Mutating a minibinder against a Lar family protein from Dorea

The target was a restriction alleviation protein of the Lar family from Dorea, possibly just one domain of it. The site lay mostly on its strands, where an aromatic and aliphatic patch adjoined a polar, threonine-rich stretch, and took in a few helix and loop residues.

Target sequence: MKYSERLKPCPFCGKKAEFRTNTTGTNGENFKYRFNIRCRNCGMNSSHIYGVEITFRNGDFVIIEDESDKAVEEWNRRAEDGKTD

Starting binder, 94 residues: QVAVKNLNSDIDLNKEKAYELLKLLEKSKFVEISFSDFDYEKMQPITLIRYKGKLVAIYLDYEEDSLLVNVEVGGKHYAKIFPKDSEVYKLVVN

Structure prediction before any mutation:
Amino acid sequence: MKYSERLKPCPFCGKKAEFRTNTTGTNGENFKYRFNIRCRNCGMNSSHIYGVEITFRNGDFVIIEDESDKAVEEWNRRAEDGKTD
Amino acid sequence: QVAVKNLNSDIDLNKEKAYELLKLLEKSKFVEISFSDFDYEKMQPITLIRYKGKLVAIYLDYEEDSLLVNVEVGGKHYAKIFPKDSEVYKLVVN
């Protein structure tokens, strides 16, 4: 399933939501970014900002932190709880 | 020898396409930038490529009109924007 298809519609306006990057950084070995989930139409944001951090070890990328599944679950729970039509 | 990590996007770049991309990037002129100069609120990181000490970070703008490619080498950042009609964009986004 595509990442974009995992997000339920905005609980406020019913329009499509998307992942939105807030910050991105690197410290030479790690790639790190923070993101939220945001309605494409009304700008409603997820309640939290989430992180992904990835390093490179032994010839491959290694995930240090990936809150993507948590972010989707929490957004979709709000969409269910706040449903208005 | 090449490592590819696709991030939280619908893009699924494989190693064969990553090698093709790296060849295209070798022909492109990049501009050294400060990493903090980017407006990351308008772009989504989609893919990381590691090859011969270089970190290539690929970003897609949210309108899907262009890619930004950032190459990190020796703590320095080099970037270029590739519009929708470029070979680089077409290779990555299909």
């Amino acid at each position: 399933m595509k990442y974009s298809e995992r997000l339920k519609p905005c609980p406020f306006c019913g329009k499509k939501a998307e992942f939105r990057t807030n910050t991105t950084g690197t410290n030479g070995e790690n790639f790190k970014y923070r993101f939220n989930i945001r309605c494409r139409n009304c700008g409603m944001n997820s309640s939290h900002i989430y992180g992904v951090e990835i390093t490179f070890r032994n010839g491959d990328f290694v995930i240090i932190e990936d809150e993507s599944d948590k972010a989707v679950e929490e957004w979709n729970r709000r969409a269910e709880d706040g449903k208005t039509d | 020898q090449v490592a590819v990590k696709n991030l939280n996007s619908d893009i699924d770049l494989n190693k064969e396409k990553a090698y093709e991309l790296l060849k295209l990037l070798e022909k492109s002129k990049f501009v050294e930038i400060s990493f903090s100069d980017f407006d990351y609120e308008k772009m989504q990181p989609i893919t990381l490529i590691r090859y011969k000490g270089k970190l290539v970070a690929i970003y897609l703008d949210y309108e899907e009109d262009s890619l930004l490619v950032n190459v990190e080498v020796g703590g320095k950042h080099y970037a270029k924007i590739f519009p929708k009609d470029s070979e680089v964009y077409k290779l990555v986004v299909n």

All structures and outcomes here were computed rather than measured, so even the most believable effects on binding are only predictions. Each mutant was made from, and compared with, the best design so far, called the reference. Mutations were always in the binder.

The first mutant combined F35->L and R50->Q. Loop residue F35 had rested on the target's T24 and G25, and R50, in strand 2, on its F56 and F61. The ranking hardly moved, and the start remained the reference. L35 only grazed target T26, while Q50 kept both aromatic partners, suggesting that this packing did not require a positive charge.

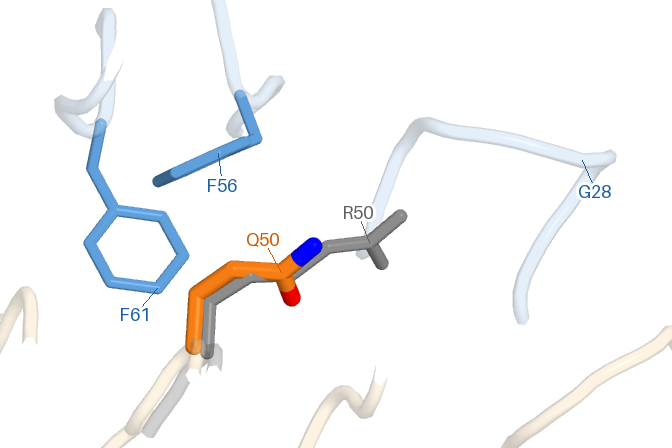
R50->Q near target G28, F56 and F61, with the old side chain gray, the new one orange and target residues blue. Throughout, dashed lines are the polar contacts of just the one model drawn; a bond that most other predictions lack is treated as absent in the text.

I49->Y changed a strand 2 residue that had just brushed target F61. It ranked better and became the reference. The tyrosine touched F61 no more closely, but binder L7 now lay against target F31, and binder E41 and R50 formed salt bridges with target R20 and E29, respectively. The benefit was probably indirect.

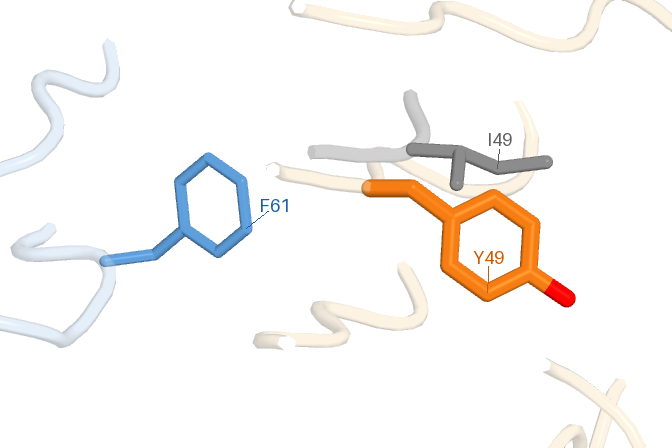
I49->Y with target F61.

Next came L48->Q with E72->D. L48, in strand 2, had sat against the target's F31, I54 and F61, while E72, in strand 4, had hydrogen-bonded to its T26 and the backbone of N27 and G28. This mutant ranked far worse and could not be placed reliably on the target. An amide in a greasy patch and an acid with shorter reach were both plausible causes.

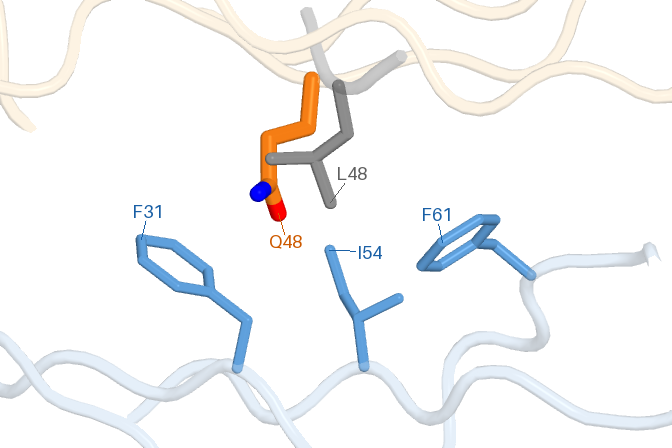
L48->Q with target F31, I54 and F61.

A3->S was paired with E63->L. In strand 1, A3 had contacted target F56 and F61, and loop residue E63 had formed a salt bridge with target R40. The pair was expected to hurt badly. S3 kept F61 and hydrogen-bonded to the backbone of target G59 but lost F56, and L63 found no lasting partner. Either poorer nonpolar packing or the missing salt bridge could have been responsible.

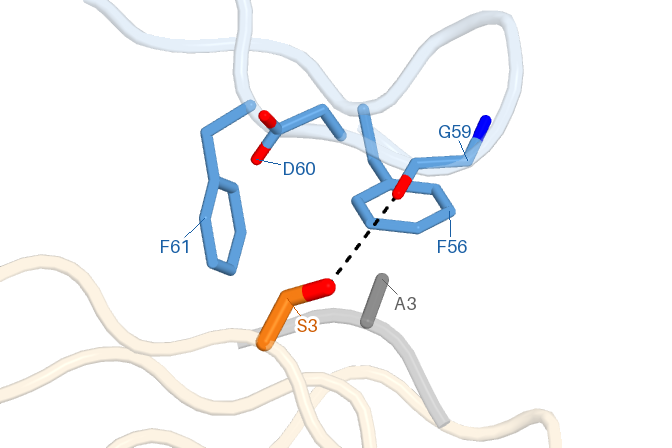
A3->S with target F56, G59, D60 and F61.

L55->K and E63->G replaced a strand 3 leucine lying on target T26 and F61, and the same glutamate paired with target R40. The result ranked much worse, with no trustworthy binding arrangement. A charge beside an aromatic patch may have been costly, although losing E63 was common to this mutant and the previous one.

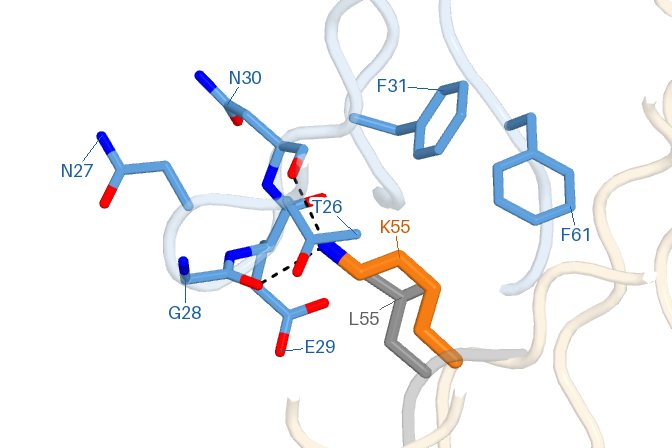
L55->K with target T26 through F31, and F61.

Y62->F came with H77->Y. Loop residue Y62 had leaned on target E18, and H77, in strand 5, on target T26. Together they were expected to hurt considerably. The binder shifted, and neither new ring held a steady contact. The missing hydroxyl or the bulkier ring at 77 might have unsettled the fit.

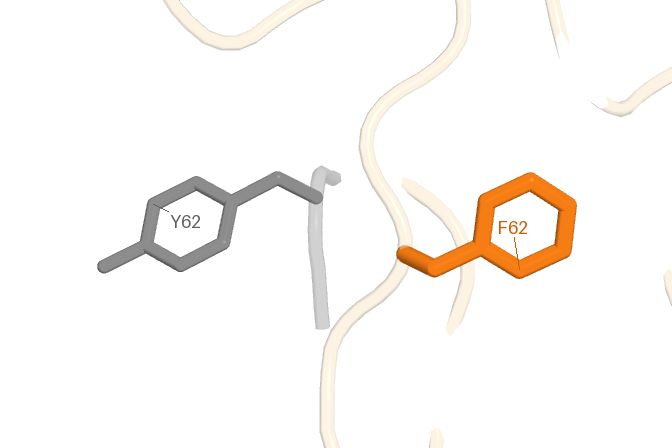
Y62->F, with the old binder laid onto the new pose and no target residue near enough to draw.

Y40->H and R50->M were tried together. Loop residue Y40 had touched target T24 and used its backbone to hydrogen-bond to target T21. R50 had paired with target E29 while covering F56 and F61. This mutant ranked better, and both mutations were carried forward. H40 lay against target T21 and N22 and bonded to the N22 backbone, while M50 rested on target E29 and F56. The salt bridge was apparently dispensable, but neither mutation could be credited alone.

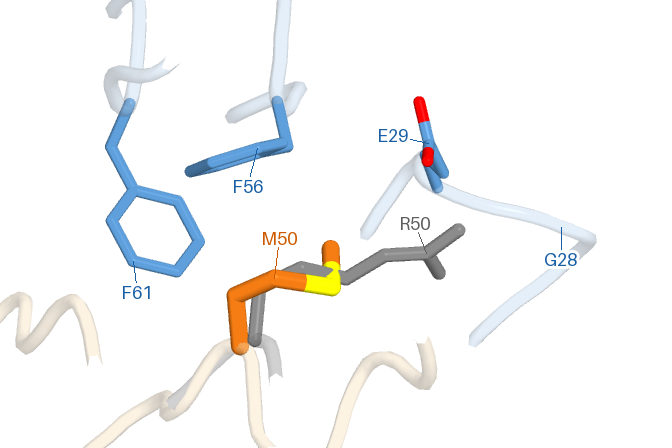
R50->M with target G28, E29, F56 and F61.

N8->G removed a loop side chain that had nestled against target Y3 and S68. On its own, it ranked far worse. Glycine scarcely reached Y3, and binder S9 lost its backbone hydrogen bond to that residue. The likely cost was lost packing together with a floppier loop.

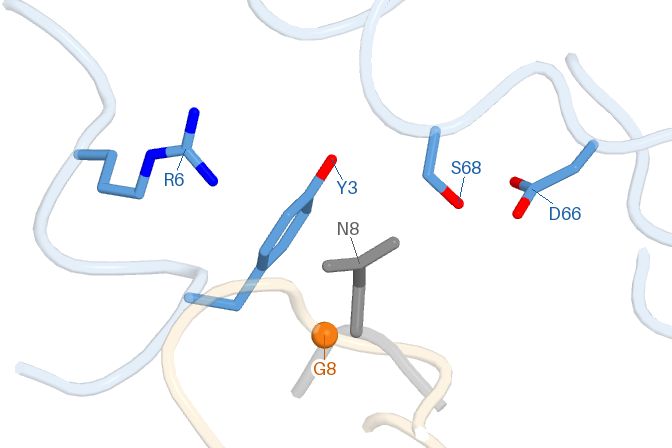
N8->G with target Y3, R6, D66 and S68.

N8->G was then combined with M50->K, altering the residues that touched target Y3 and S68, and target E29 and F56, respectively. The combination ranked much worse. G8 had no stable contact, while K50 kept F56 and formed a salt bridge with E29. Since the glycine had been damaging alone, this said little about the lysine.

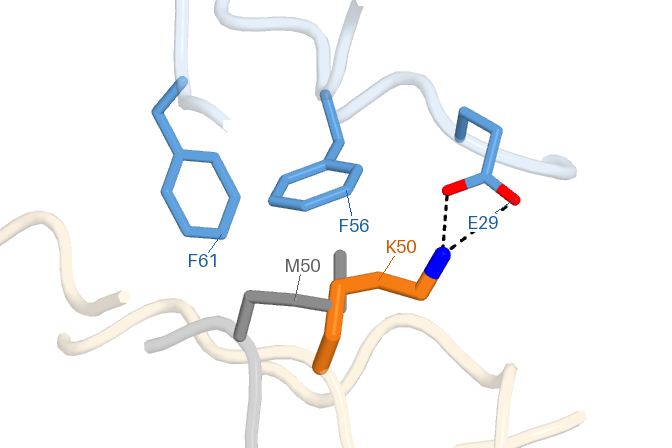
M50->K with target E29, F56 and F61.

E41->D and M43->L followed. Loop residue E41 had formed a salt bridge with target R20, and the backbone of M43, in strand 2, had bonded to target T21. The pair was expected to help and became the new reference. Both interactions survived, and D41 added packing against R20 and a backbone-to-backbone hydrogen bond with T21. Elsewhere, binder N8 gained a bond to target D66, and M50 reached target F61. The shorter acid may have drawn the loop closer to the target strand, though L43 could also have contributed.

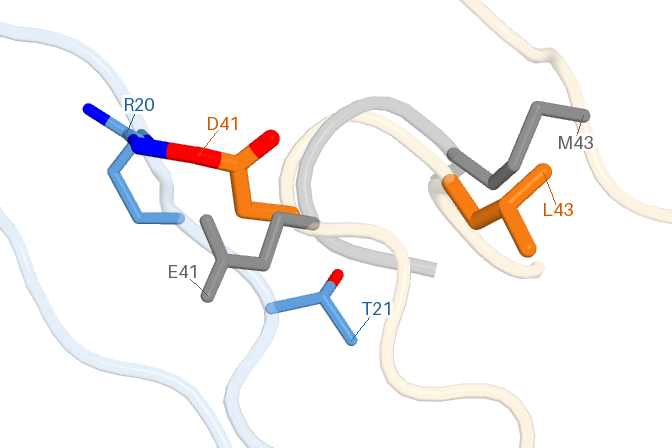
E41->D and M43->L with target R20 and T21.

D39->T altered a loop residue that had only skimmed target N22 and T23. It ranked far worse. T39 made no steady contact, the binder moved, and its N8 lost hold of target Y3, D66 and S68. The local contacts did not explain this; perhaps aspartate had supported a loop shape that the branched threonine could not.

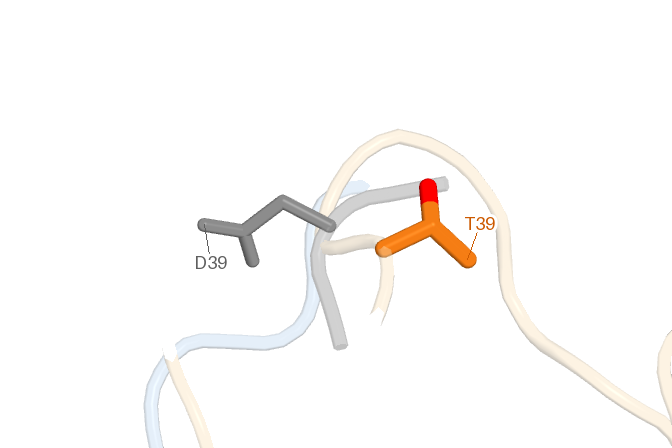
D39->T, with the old binder laid onto the new pose and no target residue within drawing range.

K5->Y arrived with E72->S. K5, in strand 1, had lain across target F61 and I63, and E72 had contacted and hydrogen-bonded to target T26, N27 and G28. This mutant ranked worse. Y5 added contact with target I54 and a bond to D66, but S72 retained only the bond to T26. Serine's short reach may have outweighed anything the ring offered.

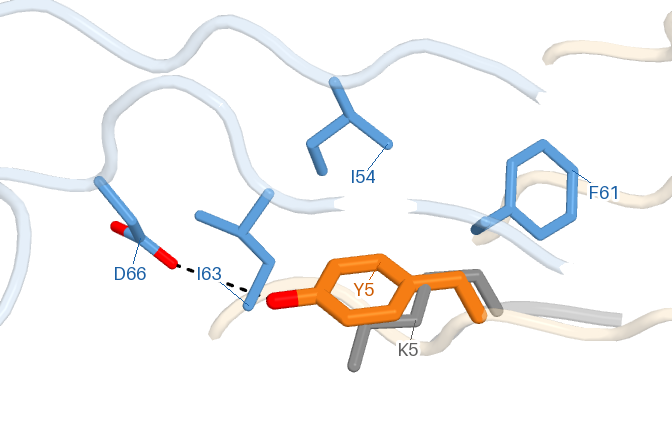
K5->Y with target I54, F61, I63 and D66.

N8->G was tried alone on the updated reference, where the asparagine touched target Y3 and S68 and hydrogen-bonded to D66 and S68. Again it was expected to hurt greatly. Only a faint contact with Y3 remained, and binder D10 lost its bond to the Y3 backbone, consistent with N8 anchoring its neighbors too.

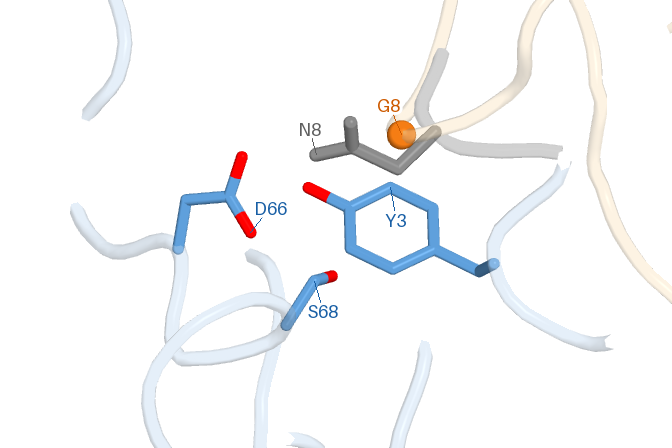
N8->G with target Y3, D66 and S68.

Another mutant joined N8->G to H77->N, replacing that same asparagine and the histidine resting on target T26. It ranked far worse. G8 had no persistent partner, and N77 hardly met T26. The glycine was probably sufficient to explain the drop, leaving the effect of N77 unclear.

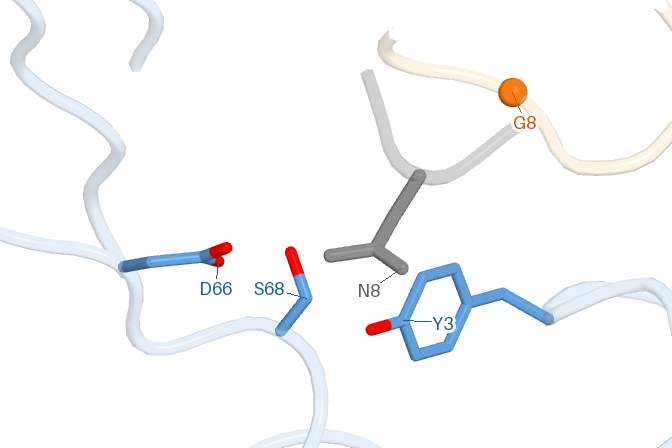
The N8->G site of this pair, with target Y3, D66 and S68.

M50->K was then made by itself, where methionine had contacted target E29, F56 and F61. It ranked much worse. Lysine formed a salt bridge with E29 and kept F56 but lost F61, and binder E72 lost its bonds to the backbone of target N27 and G28. Arginine and glutamine had both reached the two rings in earlier designs, so the trouble may have been lysine's concentrated charge beside the aromatic patch.

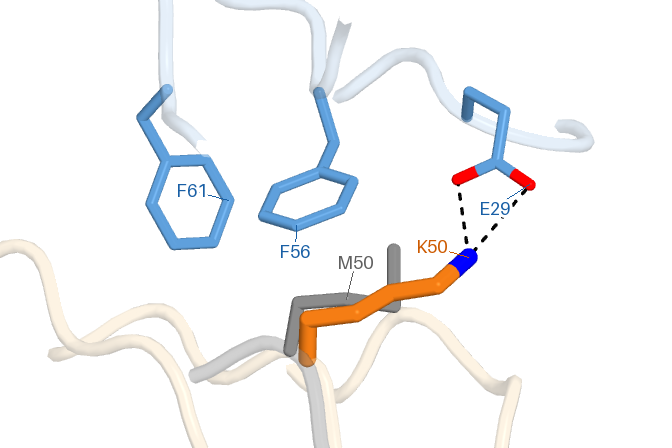
M50->K alone, with target E29, F56 and F61.

N8->G was next paired with D41->E. N8 had engaged target Y3, D66 and S68, and D41 target R20 and T21. The mutations were expected to hurt severely. The binder shifted and G8 merely grazed Y3, whereas E41 reproduced the aspartate's contacts. That pointed mainly to the glycine.

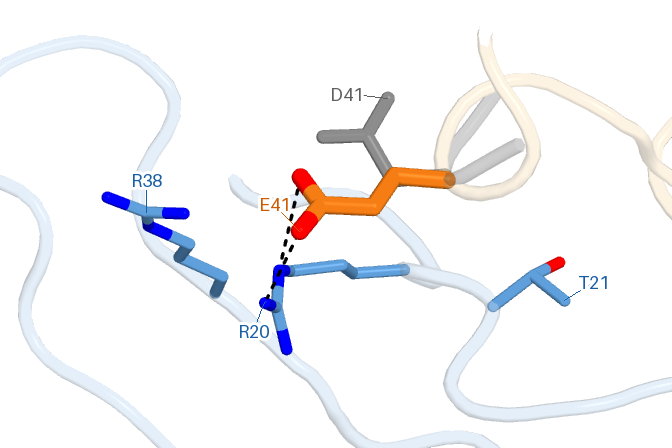
D41->E with target R20, T21 and R38.

N8->G and M50->K were revisited together, now with N8 also bonded to target D66 and S68, and M50 touching target F61 as well as E29 and F56. The mutant ranked far worse, as each mutation had separately. In a shifted pose, G8 hardly reached target Y3, and K50 paired with E29 but left F61. The salt bridge evidently did not make up for those losses.

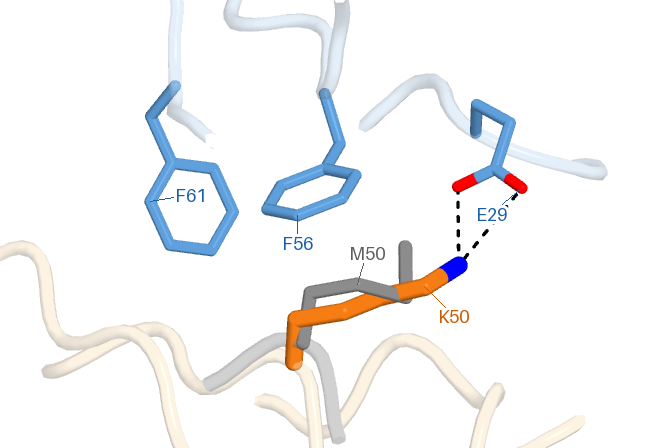
The M50->K site of this pair, with target E29, F56 and F61.

K5->L and L43->V replaced the lysine lying on target F61 and I63 and the leucine whose backbone bonded to target T21. The ranking was much worse. L5 exchanged target I63 for I54, and V43 lost the hydrogen bond. Valine's branching close to the backbone may have disturbed the strand, but the two effects were not separated.

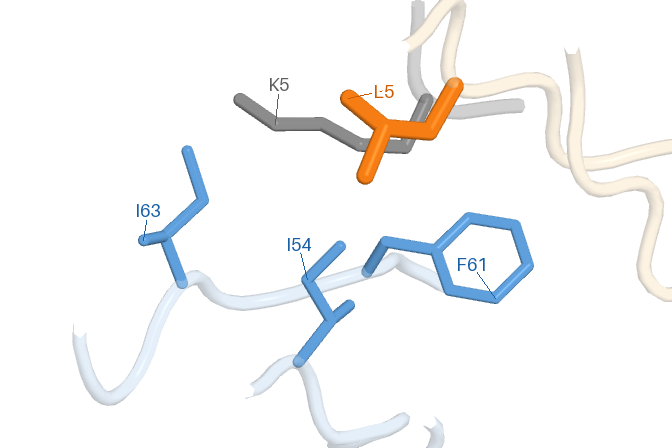
K5->L with target I54, F61 and I63.

V4->A was combined with K42->Y. V4, in strand 1, had lightly touched target F61, while loop residue K42 had formed a salt bridge with target E18, close to the like-charged R20. This pair was expected to hurt a great deal. The binder moved, A4 still only brushed F61, and Y42 lost E18 and just skimmed R20. The salt bridge may have mattered more than the repulsion, or alanine may have supported the strand poorly.

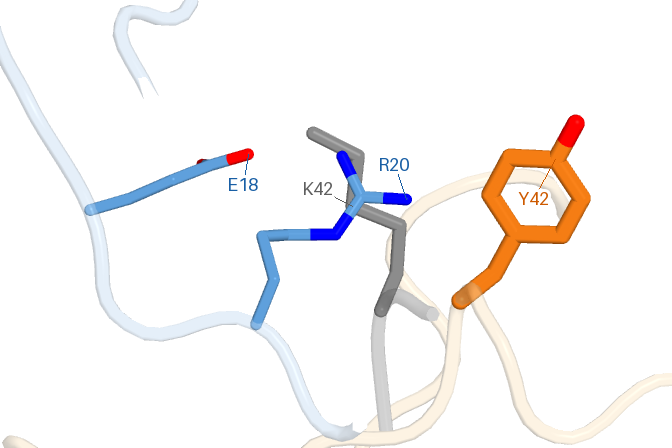
K42->Y with target E18 and R20.

The best design overall carried I49->Y, Y40->H, R50->M, E41->D and M43->L. It ranked far better than the start, and its interface was predicted with confidence.

Final binder: QVAVKNLNSDIDLNKEKAYELLKLLEKSKFVEISFSDFDHDKLQPITLYMYKGKLVAIYLDYEEDSLLVNVEVGGKHYAKIFPKDSEVYKLVVN

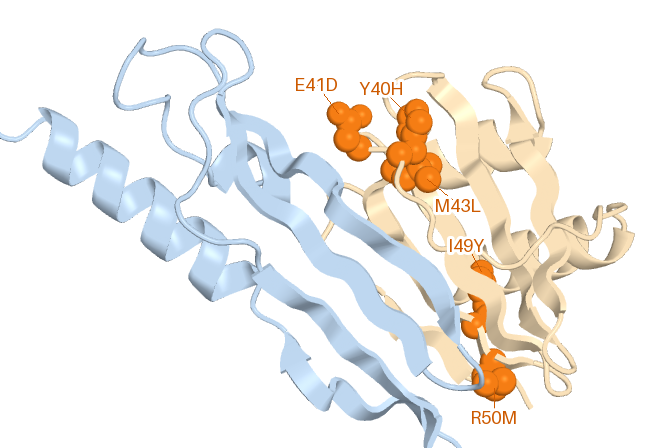
The whole final complex, with the target pale blue, the binder pale orange and side chains that differ from the start as orange spheres.

Taken together, the predictions favored a largely nonpolar binder face over the target's F31, I54, F56 and F61. It was supplied by small A3 and A57, by L7, P45, L48, M50 and L55, and by the long side chain of K5. Lysine at 50 was disfavored despite its salt bridge. Polar replacements at 3, 48 and 55 also fared badly, though only ever in company with another mutation.

Around that face, the predictions favored well-placed polar groups: asparagine at 8 against target Y3, D66 and S68, aspartate at 10 by target S4, an acid at 41 facing target R20, and backbone bonds from 41 and 43 to target T21. Paired mutations gave weaker support for keeping lysine at 42 opposite target E18, and a full-length glutamate at 72 reaching target T26 through G28. Tyrosine at 49 and aspartate at 39 were preferred despite little direct contact. The clearest things to avoid for predicted binding were glycine at 8, threonine at 39 and lysine at 50.